# Variants of a nanobody against a Pseudomonas DUF5348 domain-containing protein

The starting design is a nanobody that rests its CDR loops and part of its framework on strands and loops of the target, a DUF5348 domain-containing protein from Pseudomonas.

Target: MAEQFEPEKTYALHYEGDRLGVVRKGLYYEGPEAWQVGEIKDGTFYYNGKSAGTIEGLIVTRTEPKPVTMLRLVPLEE

Starting binder: EVQLVESGGGVVQPGRSLRLSCAASGFTSDWYIDHWVRQAPGKGLEWIGNISNGGQTYYNPSLKSLVTISRDDSTNTLYLQMNSLRAEDTAIYYCARMVIFEHAGRYELYWGKGTLVTVSS

The two are predicted to dock like this:
Amino acid sequence: MAEQFEPEKTYALHYEGDRLGVVRKGLYYEGPEAWQVGEIKDGTFYYNGKSAGTIEGLIVTRTEPKPVTMLRLVPLEE
Amino acid sequence: EVQLVESGGGVVQPGRSLRLSCAASGFTSDWYIDHWVRQAPGKGLEWIGNISNGGQTYYNPSLKSLVTISRDDSTNTLYLQMNSLRAEDTAIYYCARMVIFEHAGRYELYWGKGTLVTVSS
Repeated sequence: MAEQFEPEKTYALHYEGDRLGVVRKGLYYEGPEAWQVGEIKDGTFYYNGKSAGTIEGLIVTRTEPKPVTMLRLVPLEE
Repeated sequence: EVQLVESGGGVVQPGRSLRLSCAASGFTSDWYIDHWVRQAPGKGLEWIGNISNGGQTYYNPSLKSLVTISRDDSTNTLYLQMNSLRAEDTAIYYCARMVIFEHAGRYELYWGKGTLVTVSS
């Protein structure tokens, strides 16, 4: 299996060349002041309090809102 | 035209409670997160917490025991309940709506004008 998401690690979430936010200890942050807007739990990406995608390895397949988008989790040194 | 208008600020004694309101109008998207943010005199922005249009809330851990965020969907009004107010809670309180675009979760951020809360004996 390719490298898997590890909840204790910190990742940047990327769409192509754009860094969208940061996942830290399973919590997802966006915004100018790193506001918590989501989380990753049990292989599911939650955004806006709703199931919004799935995680396989370090790829997040975001299914909501449409259209479906593929995002990458990039490990960050803590 | 989209608009966010805060109200309910004023002077309050330490130890008291206060409920702030934020009325949202003109927004057409149902994919958004509403935040409360404050700025004390001479300081940067401090995030208080948020609520999604589905009711999920997240809070700044340092404030979680003192605040509650709720929304009344029938009036499109966001609320911030603050308890046990202290002098350091003196700040301008803003509501902000993060409207999420479909592509990759990109967003636009809309701000209210703010409402001043002064905690003073």

Numbering is sequential along each chain, without an antibody scheme. Binder H35, V37, W47, M98, L109 and W111 surround target W35. CDR2 lies along target Q36 to G38, N48 and G49, while CDR3 reaches target Y15. All structures and outcomes here are computed predictions; none is measured.

## N to S at position 53, M to K at position 98

Binder N53 hydrogen-bonds to target N48, and M98 lies against target W35 and V37. With S and K there, this is likely a better binder than the start, and it becomes the current lead.

S53 keeps the bond, while K98 forms salt bridges with target E30 and E33. Binder Y107 trades its hydrogen bond to the target G31 backbone for one to E33, and binder R106 loses its salt bridge to target D18. Charge pairing plausibly explains the gain, though neither substitution is isolated.

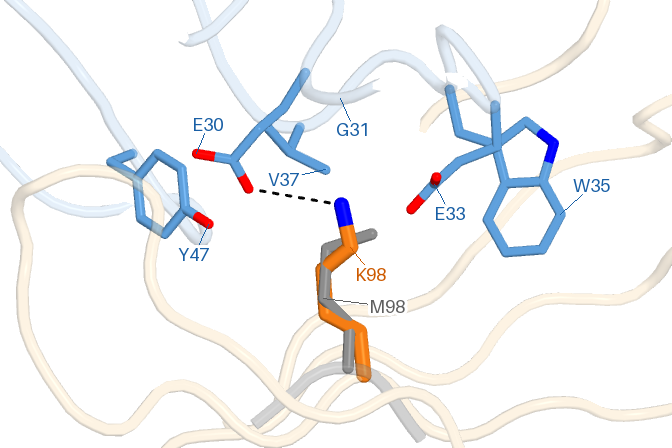
M to K at position 98, old side chain gray and new orange, with target residues including E30, E33 and W35 in blue. Only one of the repeated predictions is pictured each time, with dashes for its possible hydrogen bonds; the discussion ignores those that don't recur across predictions.

## W to R at position 31, Y to L at position 58

Binder W31 touches target E64 and P65; Y58 touches target Q36 and hydrogen-bonds to E39. Here R and L are examined, and predicted binding is greatly diminished.

The model finds no reliable placement. Leucine cannot make tyrosine's hydrogen bond, which may contribute.

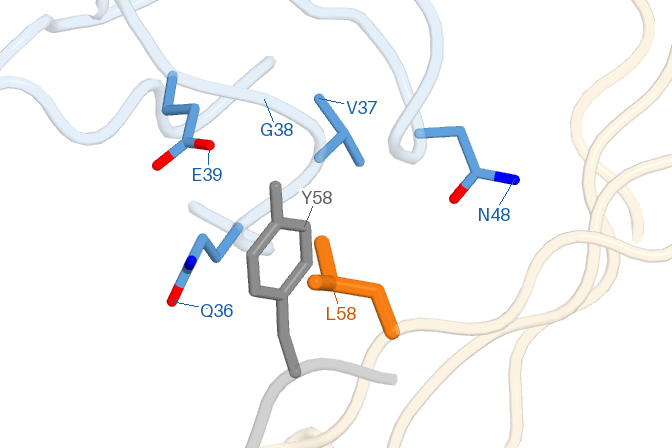
Y to L at position 58, with target Q36 to E39.

## W to V at position 31, S to Y at position 53

Binder W31 rests on target E64 and P65, and S53 bonds to target N48. Should V and Y be adopted, the target is expected to be held far more weakly.

The complex is uncertain. Tyrosine may crowd target N48, but either substitution could be responsible.

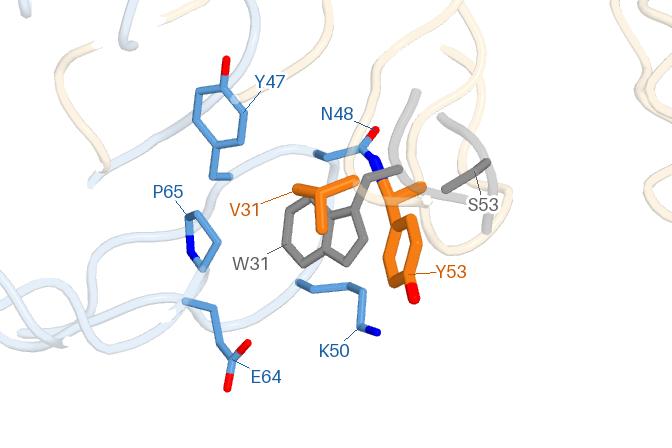
W to V at position 31 and S to Y at position 53, with target N48, E64 and P65.

## Y to F at position 107, L to K at position 109

Binder Y107 contacts target E30 and hydrogen-bonds to E33; L109 lies against target W35. F and K in the binder: likely much poorer than the current lead.

No dependable structure emerges. Removing a hydroxyl and putting charge beside the target's tryptophan could both be costly.

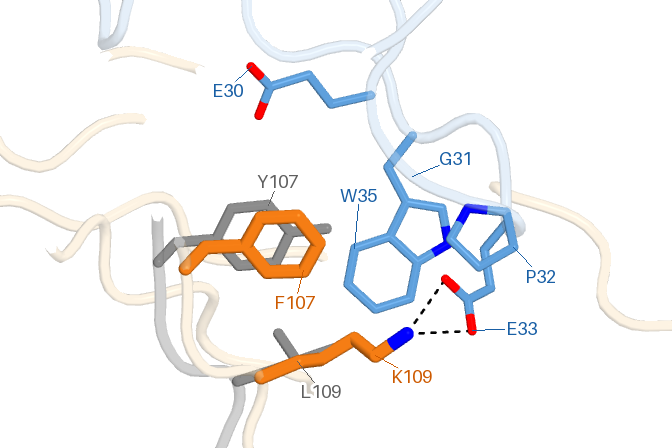
Y to F at position 107 and L to K at position 109, with target E30, E33 and W35.

## H to G at position 103

Binder H103, in CDR3, leans on target P67. Here glycine is examined. Predicted binding is enhanced, and G103 joins the current lead.

Its backbone hydrogen-bonds to that of target K66, and binder A104 gains contact with target T69. Glycine's small size and flexibility probably let the backbones approach.

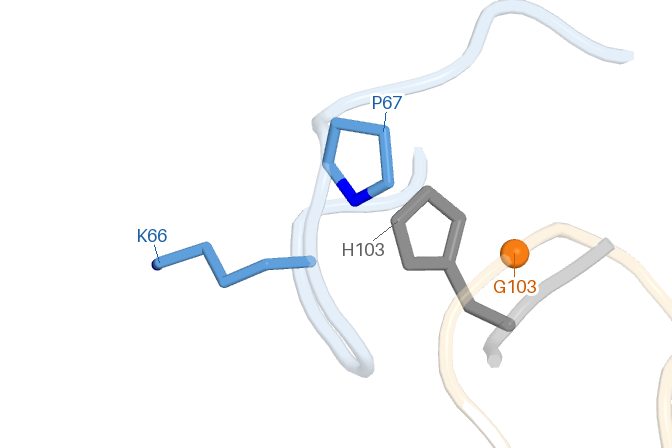
H to G at position 103, with target K66 and P67 and the old binder overlaid on the new pose.

## S to Y at position 52

Binder S52 sits against target N48. Should tyrosine replace it, the predicted hold is far weaker.

The model cannot settle on an arrangement, perhaps because this part of CDR2 lacks room for a ring.

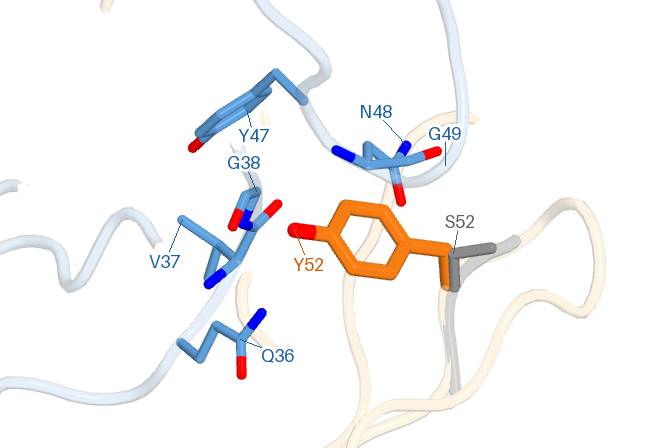
S to Y at position 52, overlaid on the earlier pose, with target V37, N48 and G49.

## Q to T at position 56

Binder Q56 touches target G49. With threonine, the binder is likely on par with the current lead, which keeps Q56.

T56 makes the same contact, and binder W31 picks up target N48. Touching G49 apparently does not require glutamine's length.

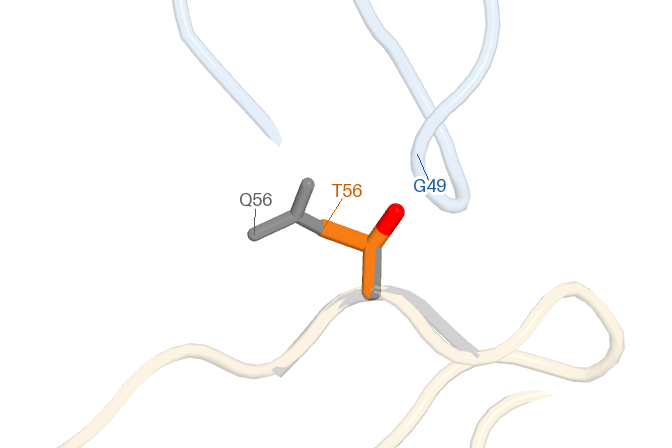
Q to T at position 56, with target G49.

## G to N at position 105

Binder G105 only grazes target L20, E30 and R62. Here asparagine is examined, and modelled binding falls sharply.

N105 meets target L20, and binder W31 reaches target N48. These added contacts do not explain the loss, though a polar amide may suit leucine poorly.

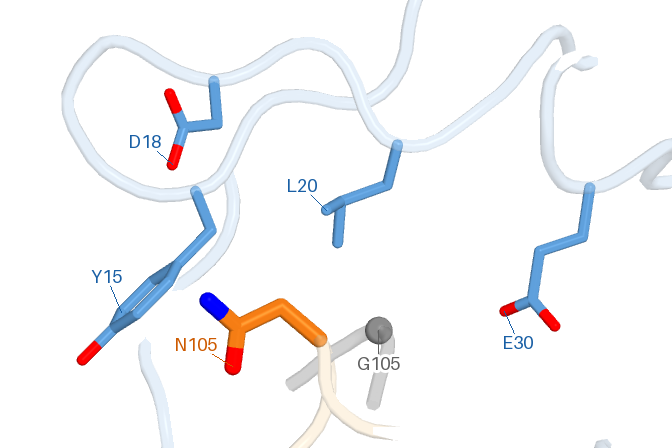
G to N at position 105, with target Y15, D18, L20 and E30.

## G to F at position 105

Binder G105 has little contact with target L20, E30 and R62. Should phenylalanine be adopted, the target is predicted to be held more weakly.

F105 lies against target Y15 and L20, and binder W31 again reaches target N48. The ring's bulk may strain the loop enough to outweigh this packing.

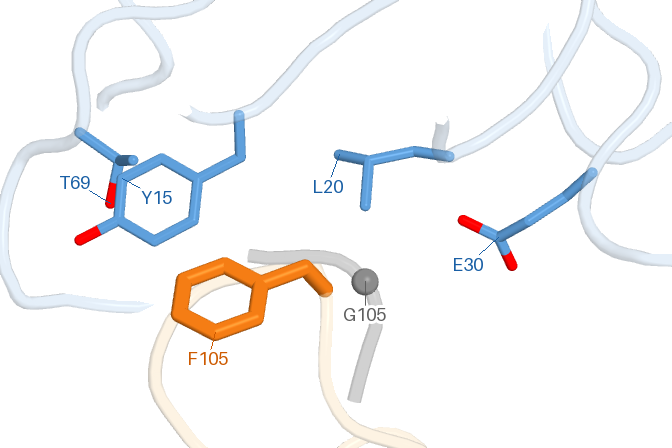
G to F at position 105, with target Y15 and L20.

## Y to K at position 58, L to Y at position 109

Binder Y58 covers target Q36 to E39, hydrogen-bonding to E39, while L109 touches target W35. K and Y here likely make a far poorer binder.

Its placement is unresolved. Lost aromatic packing along the strand or crowding at target W35 could be the cause.

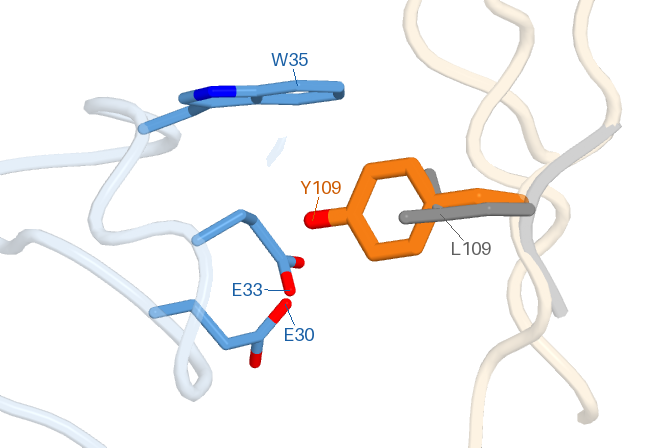
L to Y at position 109, overlaid on the earlier pose, with target E30, E33 and W35.

## N to V at position 50, S to N at position 52

Binder N50 hydrogen-bonds to the backbone of target Q36, and S52 abuts target N48. Here V and N are examined; computed binding is strongly diminished.

No trustworthy pose results. Valine's side chain cannot hydrogen-bond, and asparagine may be too large for position 52.

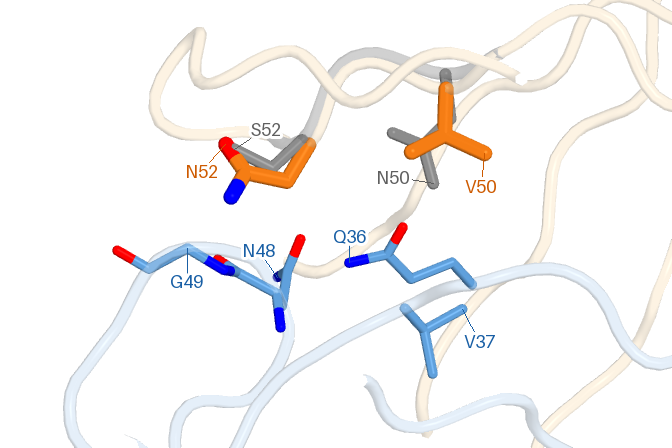
N to V at position 50 and S to N at position 52, overlaid on the earlier pose, with target Q36 and N48.

## W to M at position 31, G to P at position 105

Binder W31 contacts target E64 and P65, while G105 skims target L20, E30 and R62. Should M and P be adopted, the target is expected to be held more tightly. Both enter the current lead.

M31 only brushes target N48 and P65, whereas P105 nestles against target Y15, L20 and R62. Binder A104 leaves target T69. Proline may supply compact packing and stiffen the loop, but its effect is not separated from methionine's.

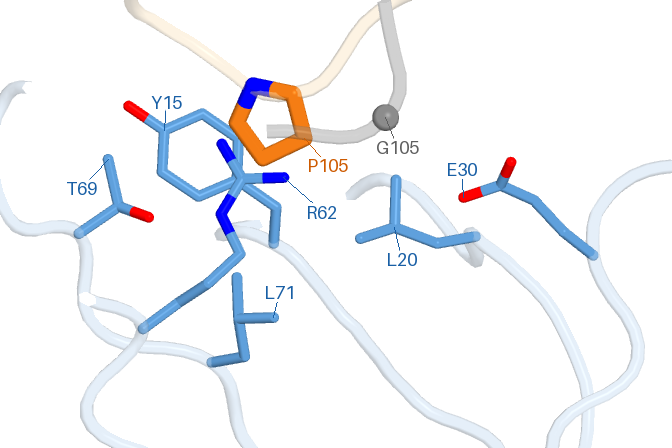
G to P at position 105, with target Y15, L20 and R62.

## Q to N at position 56, K to I at position 98

Binder Q56 touches target G49, and K98 forms a salt bridge with target E30. N and I in the binder: likely far poorer than the current lead.

The geometry is unreliable. Losing the charge pair is a plausible cause, though not tested alone.

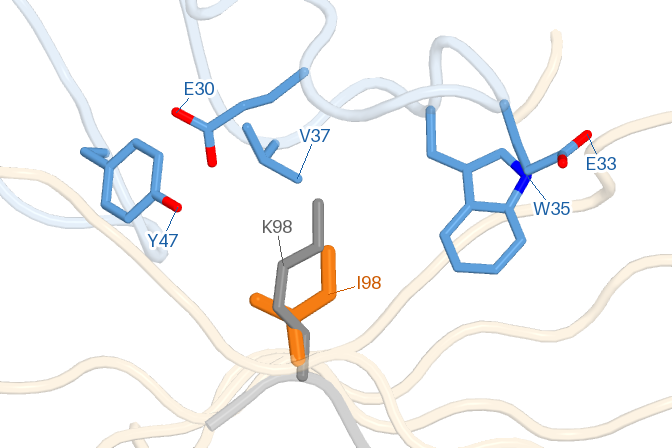
K to I at position 98, with target E30, E33 and W35.

## H to W at position 35, S to N at position 53

Binder H35 lies against target W35, and S53 bonds to target N48 through backbone and side chain. Here W and N are examined, and predicted binding drops steeply.

No clear binding mode appears. Since the starting design accommodates N53, crowding between the tryptophans seems the likelier problem.

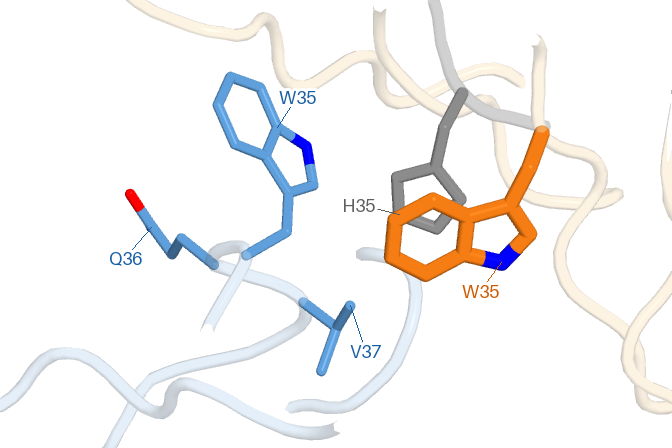
H to W at binder position 35, with target W35, Q36 and V37.

## K to I at position 98, P to Y at position 105

Binder K98 pairs with target E30, and P105 contacts target Y15, L20 and R62. Should I and Y be adopted, the modelled hold is much weaker.

New contacts cannot be assigned reliably. Lost charge and added bulk may both matter.

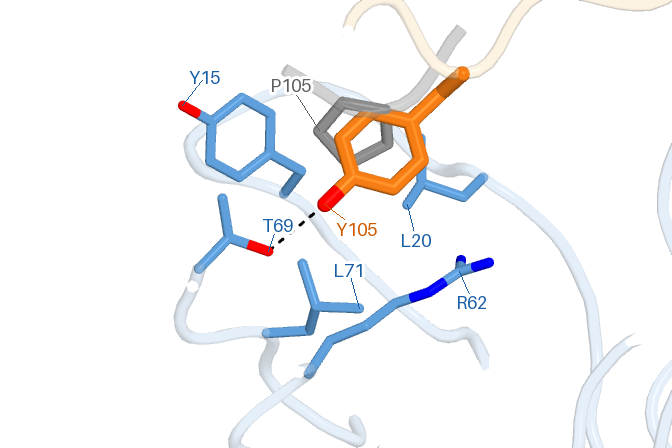
P to Y at position 105, with target Y15, L20 and R62.

## I to W at position 100

Binder I100 fits against target Y47, N48 and P65. Tryptophan here likely gives a much poorer binder.

W100 hardly reaches target Y47, and the binder shifts. Binder N50 bonds to target N48 instead of Q36, while binder Q56 and Y58 gain target K50 and N48, respectively. Binder I33 loses target V37, and binder S52 loses target N48. The indole seems too large for the original seating.

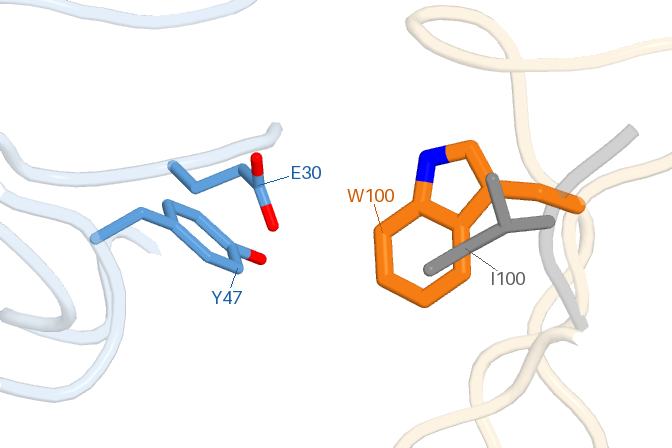
I to W at position 100, with target E30 and Y47 and the old binder overlaid on the new pose.

## N to Q at position 50, I to R at position 100

Binder N50 bonds to the target Q36 backbone; I100 contacts target Y47, N48 and P65. Here Q and R are examined. Expected binding is greatly reduced.

The model yields no convincing complex. Glutamine may overreach the backbone bond, and arginine may fit isoleucine's site poorly.

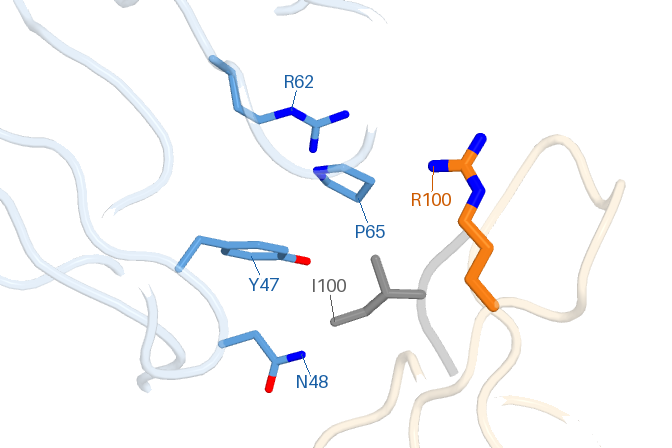
I to R at position 100, overlaid on the earlier pose, with target Y47, R62 and P65.

## P to Y at position 105

Binder P105 rests on target Y15, L20 and R62. Should tyrosine alone be adopted, the target is predicted to be held far more weakly.

Y105 retains only target L20. Binder A104 loses target Y15, although binder I33 gains target Y47. A large ring probably disturbs the loop's fit.

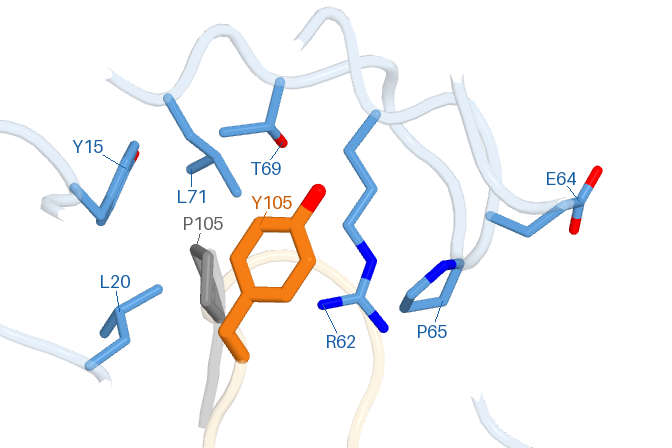
P to Y at position 105, with target Y15, L20, R62 and T69.

## The final design

The best of the series carries M31, S53, K98, G103 and P105. It is predicted to bind far better than the start, with a confidently modelled interface.

Final binder: EVQLVESGGGVVQPGRSLRLSCAASGFTSDMYIDHWVRQAPGKGLEWIGNISSGGQTYYNPSLKSLVTISRDDSTNTLYLQMNSLRAEDTAIYYCARKVIFEGAPRYELYWGKGTLVTVSS

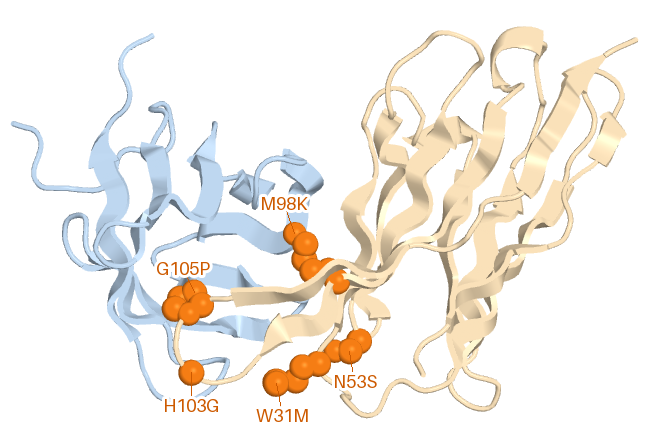
The final complex, target pale blue and binder pale orange, with side chains that differ from the start as orange spheres.

## What this target wants from a binder

The predictions favor enclosing target W35 with binder H35, V37, W47, A96, L109 and W111. Nearby, target E30 and E33 suit a positive charge at binder position 98 and a hydrogen-bonding tyrosine at 107.

In CDR2, they favor N50 for the target Q36 backbone, small serines at 52 and 53 beside target N48, and Y58 along target Q36 to E39. Position 56 accepts glutamine or threonine. In CDR3, they favor compact residues: isoleucine at 100, glycine at 103 for backbone pairing, and proline at 105 against target Y15 and L20.

They disfavor tyrosine at binder position 52, tryptophan at 100, and asparagine or aromatic rings at 105. Paired substitutions suggest, less directly, avoiding loss of the polar partners at 50, 58, 98 and 107, and avoiding extra bulk at 35 or 109.